Biochemist: The target is a DUF4377 domain-containing protein from Acinetobacter, possibly just one domain of it: MLKQIVALSFSLVITSHLMAQSTAPQAHYETIFMEIAPQKRVCHGIGVTECLQYKKFVFDENGQKIYKNSAWYNLYTPIEGYEHNPTRQATLRIKSYSVKNPPADSSSVRYVLEKQI

The starting binder is a nanobody of 124 residues: QVQLQQSGGGLVQAGGSLRLSCAASGRSFRDLAFGWFRQAPGKEREFVGGIKARTGSTTYADSVRGRFTISRDDAKATVYLQMNSLKPEDTAVYYCATGDDGLLGIDEGDYDIWGQGTQVTVSS

The predicted pose of the binder on its target:
Amino acid sequence: MLKQIVALSFSLVITSHLMAQSTAPQAHYETIFMEIAPQKRVCHGIGVTECLQYKKFVFDENGQKIYKNSAWYNLYTPIEGYEHNPTRQATLRIKSYSVKNPPADSSSVRYVLEKQI
Amino acid sequence: QVQLQQSGGGLVQAGGSLRLSCAASGRSFRDLAFGWFRQAPGKEREFVGGIKARTGSTTYADSVRGRFTISRDDAKATVYLQMNSLKPEDTAVYYCATGDDGLLGIDEGDYDIWGQGTQVTVSS
Repeated sequence: MLKQIVALSFSLVITSHLMAQSTAPQAHYETIFMEIAPQKRVCHGIGVTECLQYKKFVFDENGQKIYKNSAWYNLYTPIEGYEHNPTRQATLRIKSYSVKNPPADSSSVRYVLEKQI
Repeated sequence: QVQLQQSGGGLVQAGGSLRLSCAASGRSFRDLAFGWFRQAPGKEREFVGGIKARTGSTTYADSVRGRFTISRDDAKATVYLQMNSLKPEDTAVYYCATGDDGLLGIDEGDYDIWGQGTQVTVSS
């Protein structure tokens, strides 16, 4: 009796990771800090229907947060290297680069996550 | 980092004109887009019009189209709201606003940098 165990080799289809074409960052950047709210909000910017919500702040000489604004604002510029967790607020240190000669209706800045605090 | 200082405004008769100014300091003015908003007593803040970064293309709310004109002067780092044919319903505190991303939006939540506001009162 042939026990035909079809030893099917399982070919795991591993989704190929497309490496996005990285543009070299400009030499100059500013360090900025943001809090990111857990919840997104509907926004009506350029092609975006839900936005992360942010507040900018600085640290004072005693290490305390001083917020530049009192409200949550719509984030249209993605933060490279940040993965949003909708269950908690995030505190981010970000490199902000000015984009040289950006196309019309494109962001003038590029945000790169430096550190999640 | 960017700061906005508003000037102009005041009391004017219906049918008159005023020009509001919004001077920006800090980073490159050319890369900023500006929105103008207004808040009448007891009302929510509403979009009036805006001017794109670099190109200077403008957009206006229907209620002011044809009467208000937005312009920018890169040498003075200043945005203007020219208000003509003013009506009593134009009475409000007027705000200019911008953001680092240089994107023009119609919602107040699209801008994280605001001027202090300028009162405009239009008498009948």

Where do the two meet?

Structural biologist: Mostly at the nanobody's CDR3, which lies against target strand residues Y54 and K56 and loop residues Y73, N74, Y76 and S106 to S108. CDR1 and CDR2 add contacts along the target's P102 to S108 stretch. Numbering is sequential along each chain and follows no antibody scheme. The structures, and every verdict on whether a change helps, harms or maintains binding, are computed rather than measured.

Biochemist: What does D110V do?

Structural biologist: The binder's D110, in CDR3, hydrogen bonds to target N74 and Y76 and rests against Y76. Valine is predicted to weaken binding greatly, and the variant cannot be placed reliably on the target. Its side chain cannot hydrogen bond, which is a likely cause.

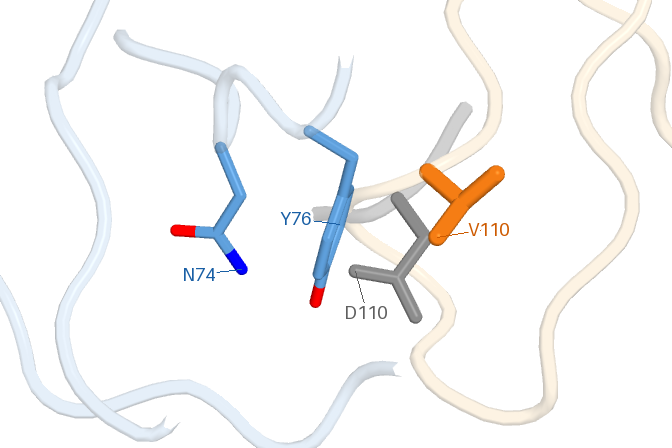
D110V beside target N74 and Y76, with the old side chain gray, the new one orange and target residues blue. The close-ups each come from a single predicted structure, whose polar contacts are dashed; the text goes by what most predictions agree on, which may be fewer bonds.

Biochemist: And D100M, in the same loop?

Structural biologist: The binder's D100 forms a salt bridge with target K56. With methionine, predicted affinity is far lower than for the start, and no dependable pose emerges. A neutral side chain cannot balance the lysine's charge, so the ion pair probably matters.

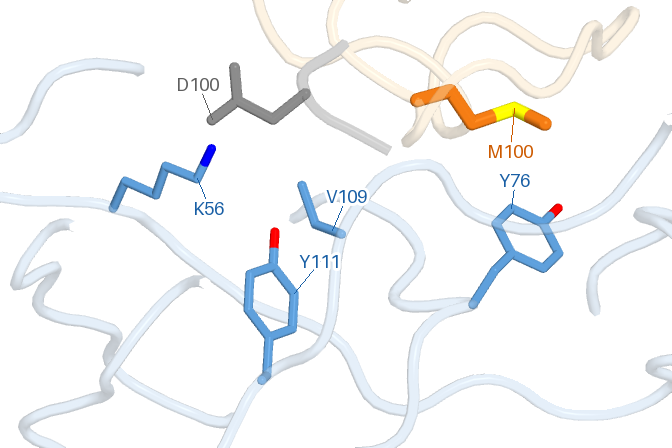
D100M laid onto the earlier design's pose, with target K56, Y76, V109 and Y111.

Biochemist: What about D112W?

Structural biologist: D112, also in CDR3, shares target K56 through another salt bridge, hydrogen bonds to Y54, and lies against Y54 and Y73. The variant is far less likely to bind, by the model, and its placement is uncertain. Tryptophan removes the charge and adds much bulk, and either could be responsible.

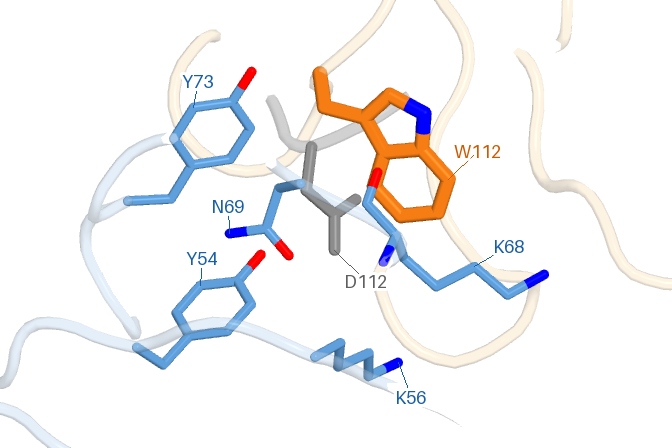
D112W with target Y54, K56, K68, N69 and Y73.

Biochemist: How does R54K fare in CDR2?

Structural biologist: The binder's R54 leans on target P102 and hydrogen bonds to S108. Lysine is predicted to weaken binding sharply, leaving no trustworthy structure to inspect. The positive charge survives, so the site may depend on arginine's flat guanidinium group, with its longer reach and several hydrogen bond donors.

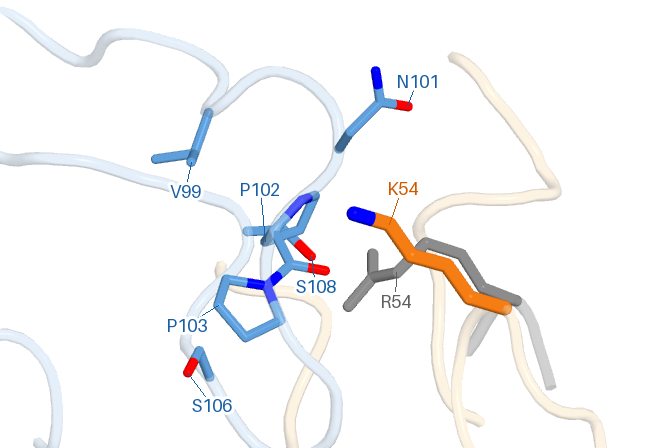
R54K laid onto the earlier design's pose, with target V99, N101, P102, P103, S106 and S108.

Biochemist: What happens with I106V?

Structural biologist: I106 in CDR3 makes no consistent contact with the target. Predicted affinity is far lower with valine, and the pose becomes unreliable. Contacts don't explain this; perhaps the missing carbon helps support the loop's own shape.

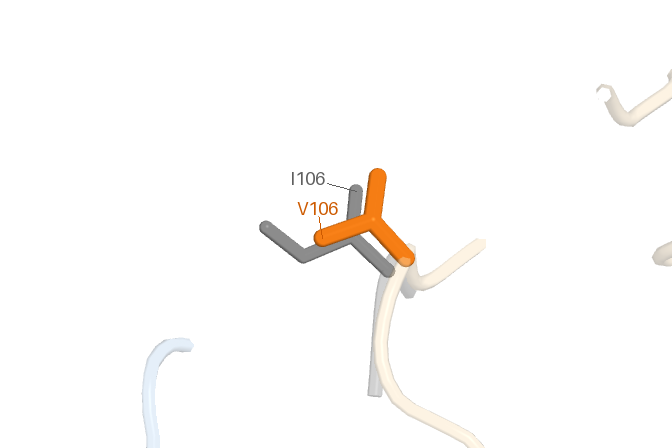
I106V, with no target residue close enough to be drawn.

Biochemist: Back at binder position 110, what does D110M give?

Structural biologist: It replaces the aspartate that bonds to target N74 and Y76. This variant is much less likely to bind, by the model, and has no clear pose. Methionine is flexible and unbranched, so valine's branching is unlikely to be the whole problem at this position.

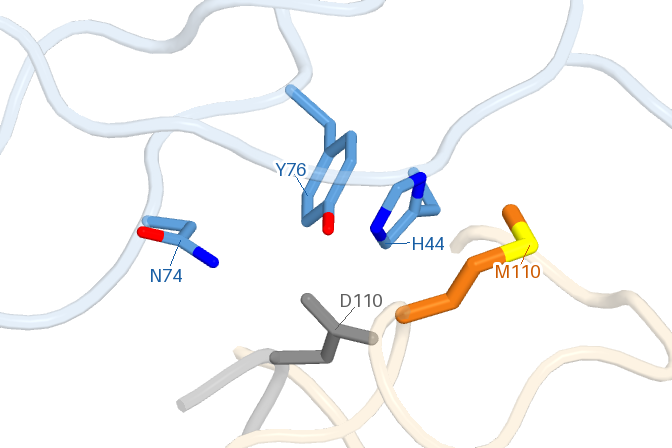
D110M with target H44, N74 and Y76.

Biochemist: And an aromatic ring there, D110F?

Structural biologist: Besides its two hydrogen bonds, the aspartate touches target Y76, itself aromatic. Phenylalanine is predicted to weaken binding greatly, again without a settled pose. Three hydrophobic shapes give the same result, which points to the lost polar contacts. The start remains the running best.

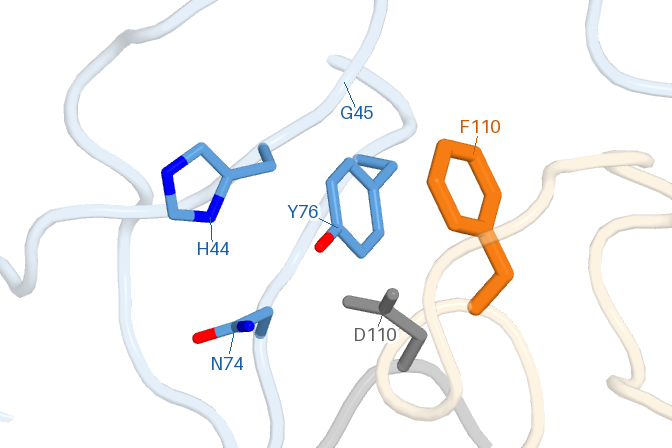
D110F with target H44, G45, N74 and Y76.

Biochemist: What about its neighbour, with G109M?

Structural biologist: The binder's G109 makes a backbone-to-backbone hydrogen bond with target N74. Predicted affinity is higher with methionine, and this variant becomes the running best. The bond to N74 persists, while binder D101 loses one of its hydrogen bonds to target S108. No new contact clearly explains the gain, though replacing glycine may restrain the loop in a useful shape.

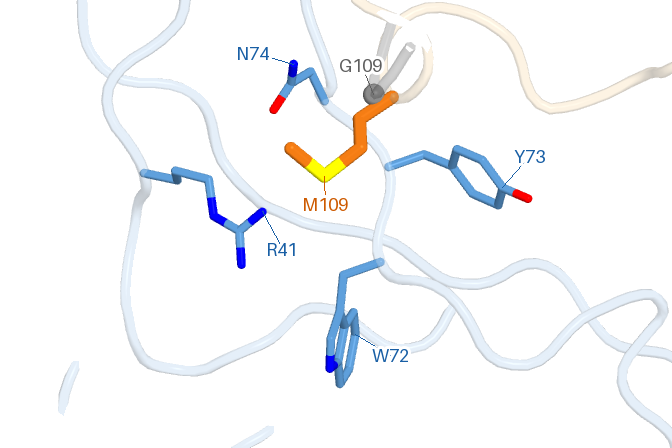
G109M with target R41, W72, Y73 and N74.

Biochemist: With G109M carried forward, what does L103I do?

Structural biologist: L103 in CDR3 sits against target Y76, S106 and S107. Isoleucine is predicted to strengthen binding, so it joins G109M in the running best. It keeps Y76 but trades the serines for target G45 and I46, while binder K52 loses its salt bridge to target D105. Branching closer to the backbone seems to bring the side chain against a more hydrophobic patch, which may outweigh that loss.

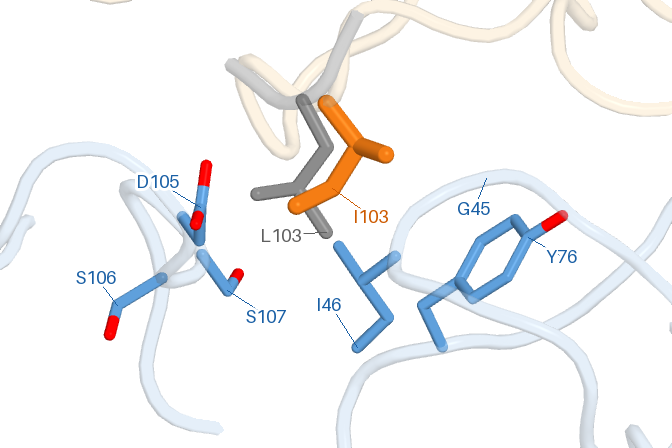
L103I with target G45, I46, Y76, D105, S106 and S107.

Biochemist: How about G102L, next door?

Structural biologist: The binder's G102 only grazes target S108. Leucine makes the nanobody far less likely to bind, by the model, with no convincing pose. There may be no room for a large side chain, or the loop may need backbone angles that glycine adopts most easily.

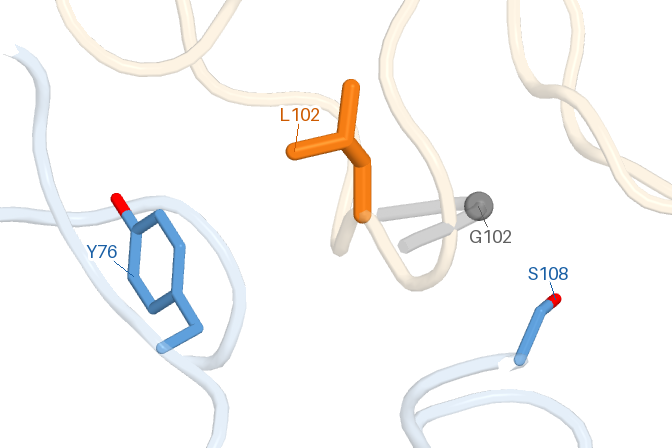
G102L laid onto the earlier design's pose, with target Y76 and S108.

Biochemist: What does R27K do in CDR1?

Structural biologist: The binder's R27 brushes target S98, S108 and V109. Predicted affinity is about the same, so the change is not kept. Lysine retains only a light touch on V109. Elsewhere, binder K52 meets target A104, binder D100 gains a backbone hydrogen bond to target S108, and binder M109 loses a contact it has with target R41 in the running best. Position 27 is probably too peripheral for this swap to matter.

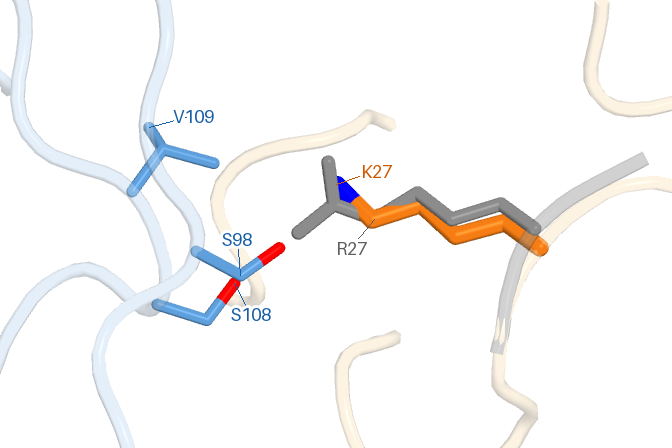
R27K with target S98, S108 and V109.

Biochemist: And I113T?

Structural biologist: I113, in CDR3, has no lasting contact with the target. Threonine is predicted to leave binding essentially unchanged, and the running best stands. It hydrogen bonds to target K68, and binder D100 and G102 gain backbone hydrogen bonds to target S108, but binder M109 comes away from target R41 and A71. These shifts may cancel, and an exposed hydrogen bond often adds little because water competes for it.

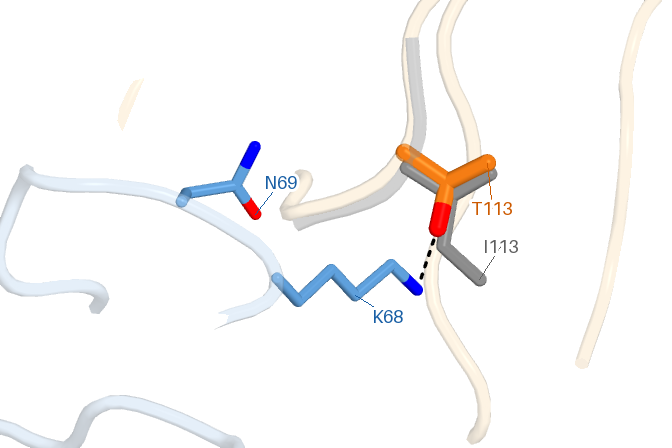
I113T with target K68 and N69.

Biochemist: What comes of D31E?

Structural biologist: D31 in CDR1 has a backbone hydrogen bond to target S108 and also nestles against it. Predicted affinity is lower with glutamate, so aspartate stays. The hydrogen bond remains but the packing goes, suggesting that the shorter side chain fits this spot more closely.

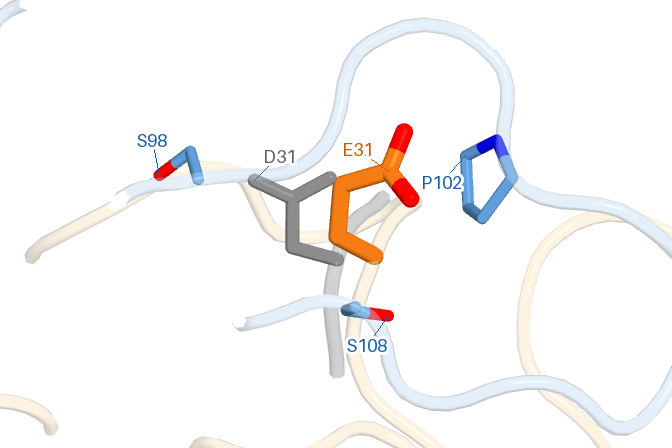
D31E with target S98, P102 and S108.

Biochemist: What about Y111F in the binder's CDR3?

Structural biologist: That tyrosine makes only glancing contact with target Y73. Removing its hydroxyl is predicted to weaken binding greatly, and the complex is no longer well defined. So little contact cannot account for that; the hydroxyl might instead help hold CDR3 in place within the nanobody.

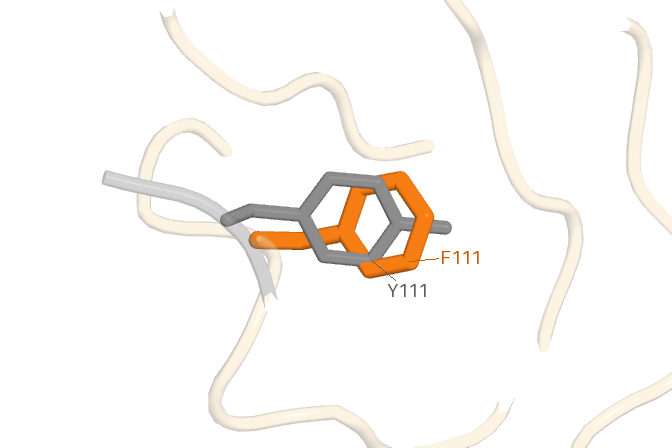
Y111F, with no target residue near enough to be drawn.

Biochemist: How does D112W behave with G109M/L103I in place?

Structural biologist: Here the binder's D112 has its contacts with target Y54, K56 and Y73, plus a backbone hydrogen bond to N69. Predicted affinity is far lower than for the running best. This time there is a pose to read: tryptophan lies against target K56, K68 and Y73, without the salt bridge or either hydrogen bond. Binder I106 reaches target H44, while binder M109 loses target R41 and A71. Bulk apparently cannot replace the aspartate's polar network.

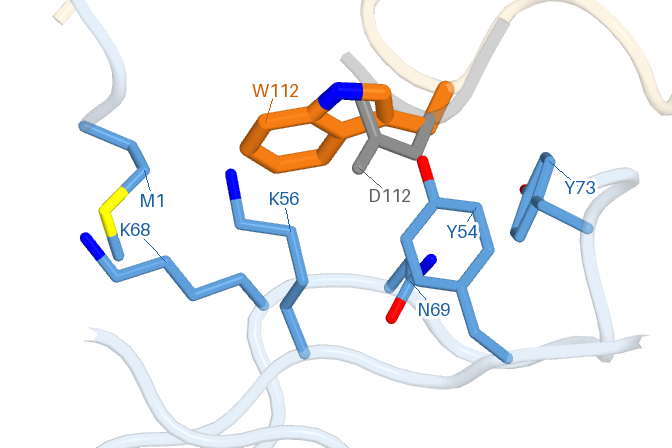
D112W with target M1, Y54, K56, K68, N69 and Y73.

Biochemist: What does D101E do?

Structural biologist: D101 in CDR3 holds target S108 through a bond between their backbones. Glutamate is predicted to strengthen binding and enters the running best. It keeps that bond, settles against target L75, Y76 and T77, and hydrogen bonds to the backbone of Y76 and T77 and to the T77 side chain. The extra methylene probably lets the carboxylate reach donors that aspartate cannot.

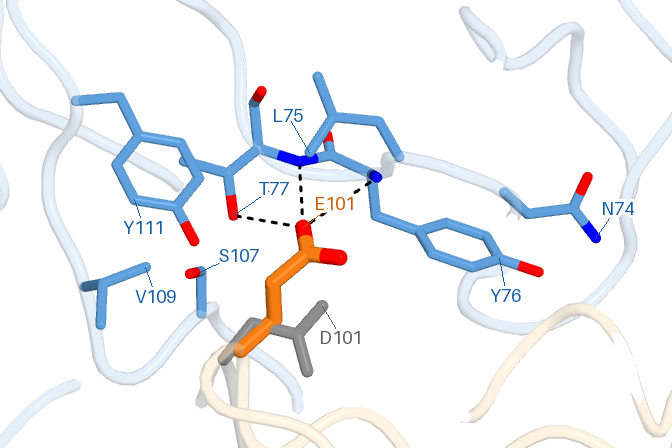
D101E with target N74, L75, Y76, T77, S107, V109 and Y111.

Biochemist: And Y111F on this new background?

Structural biologist: The binder's Y111 still just skims target Y73. The variant is far less likely to bind, by the model, and again lacks a reliable pose. The same result on two backgrounds supports a role for the hydroxyl, though the contacts don't reveal it.

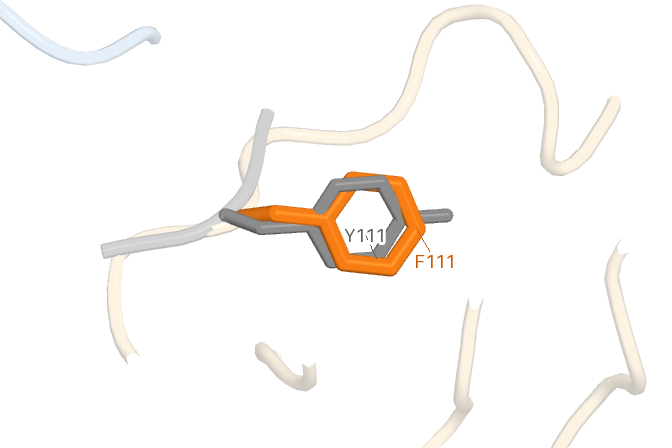
Y111F laid onto the earlier design's pose, with no target residue close enough to be drawn.

Biochemist: Which design is best overall?

Structural biologist: D101E/L103I/G109M, whose predicted affinity is far higher than the start's and whose interface is modelled with confidence. Its sequence is: QVQLQQSGGGLVQAGGSLRLSCAASGRSFRDLAFGWFRQAPGKEREFVGGIKARTGSTTYADSVRGRFTISRDDAKATVYLQMNSLKPEDTAVYYCATGDEGILGIDEMDYDIWGQGTQVTVSS

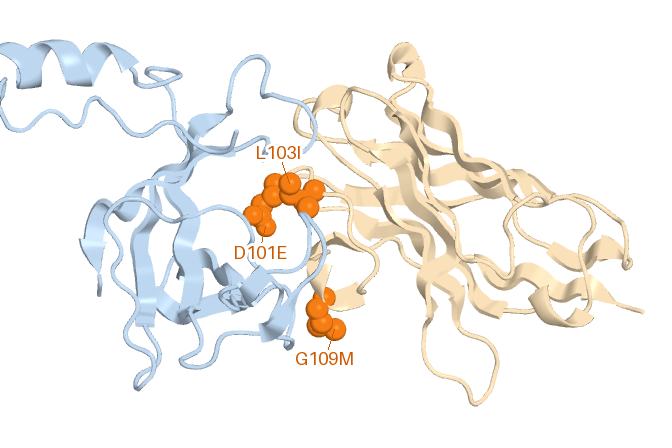
The whole final complex, with the target pale blue, the binder pale orange and the side chains changed by D101E/L103I/G109M as orange spheres.

Biochemist: So what does this target want from a binder?

Structural biologist: The predictions favor an acidic CDR3 with precisely placed carboxylates. Binder D100 and D112 pair with target K56, and D112 also bonds to target Y54. Binder D110 bonds to target N74 and Y76, while glutamate at binder position 101 reaches target Y76 and T77. Hydrophobic side chains suit the positions alongside: in the final complex, binder I103 meets target G45, I46 and Y76, and binder M109 lies against target R41, A71 and Y73 while keeping its backbone bond to N74. Outside CDR3, the model prefers binder R54 against target P102 and the short D31 beside target S108.

The predictions argue against hydrophobic replacements for binder D100, D110 or D112, and against bulk at G102. They also favor keeping binder I106 and Y111, although these hardly touch the target. Small changes need judging site by site: the same aspartate-to-glutamate swap raises predicted affinity at binder position 101 and lowers it at 31.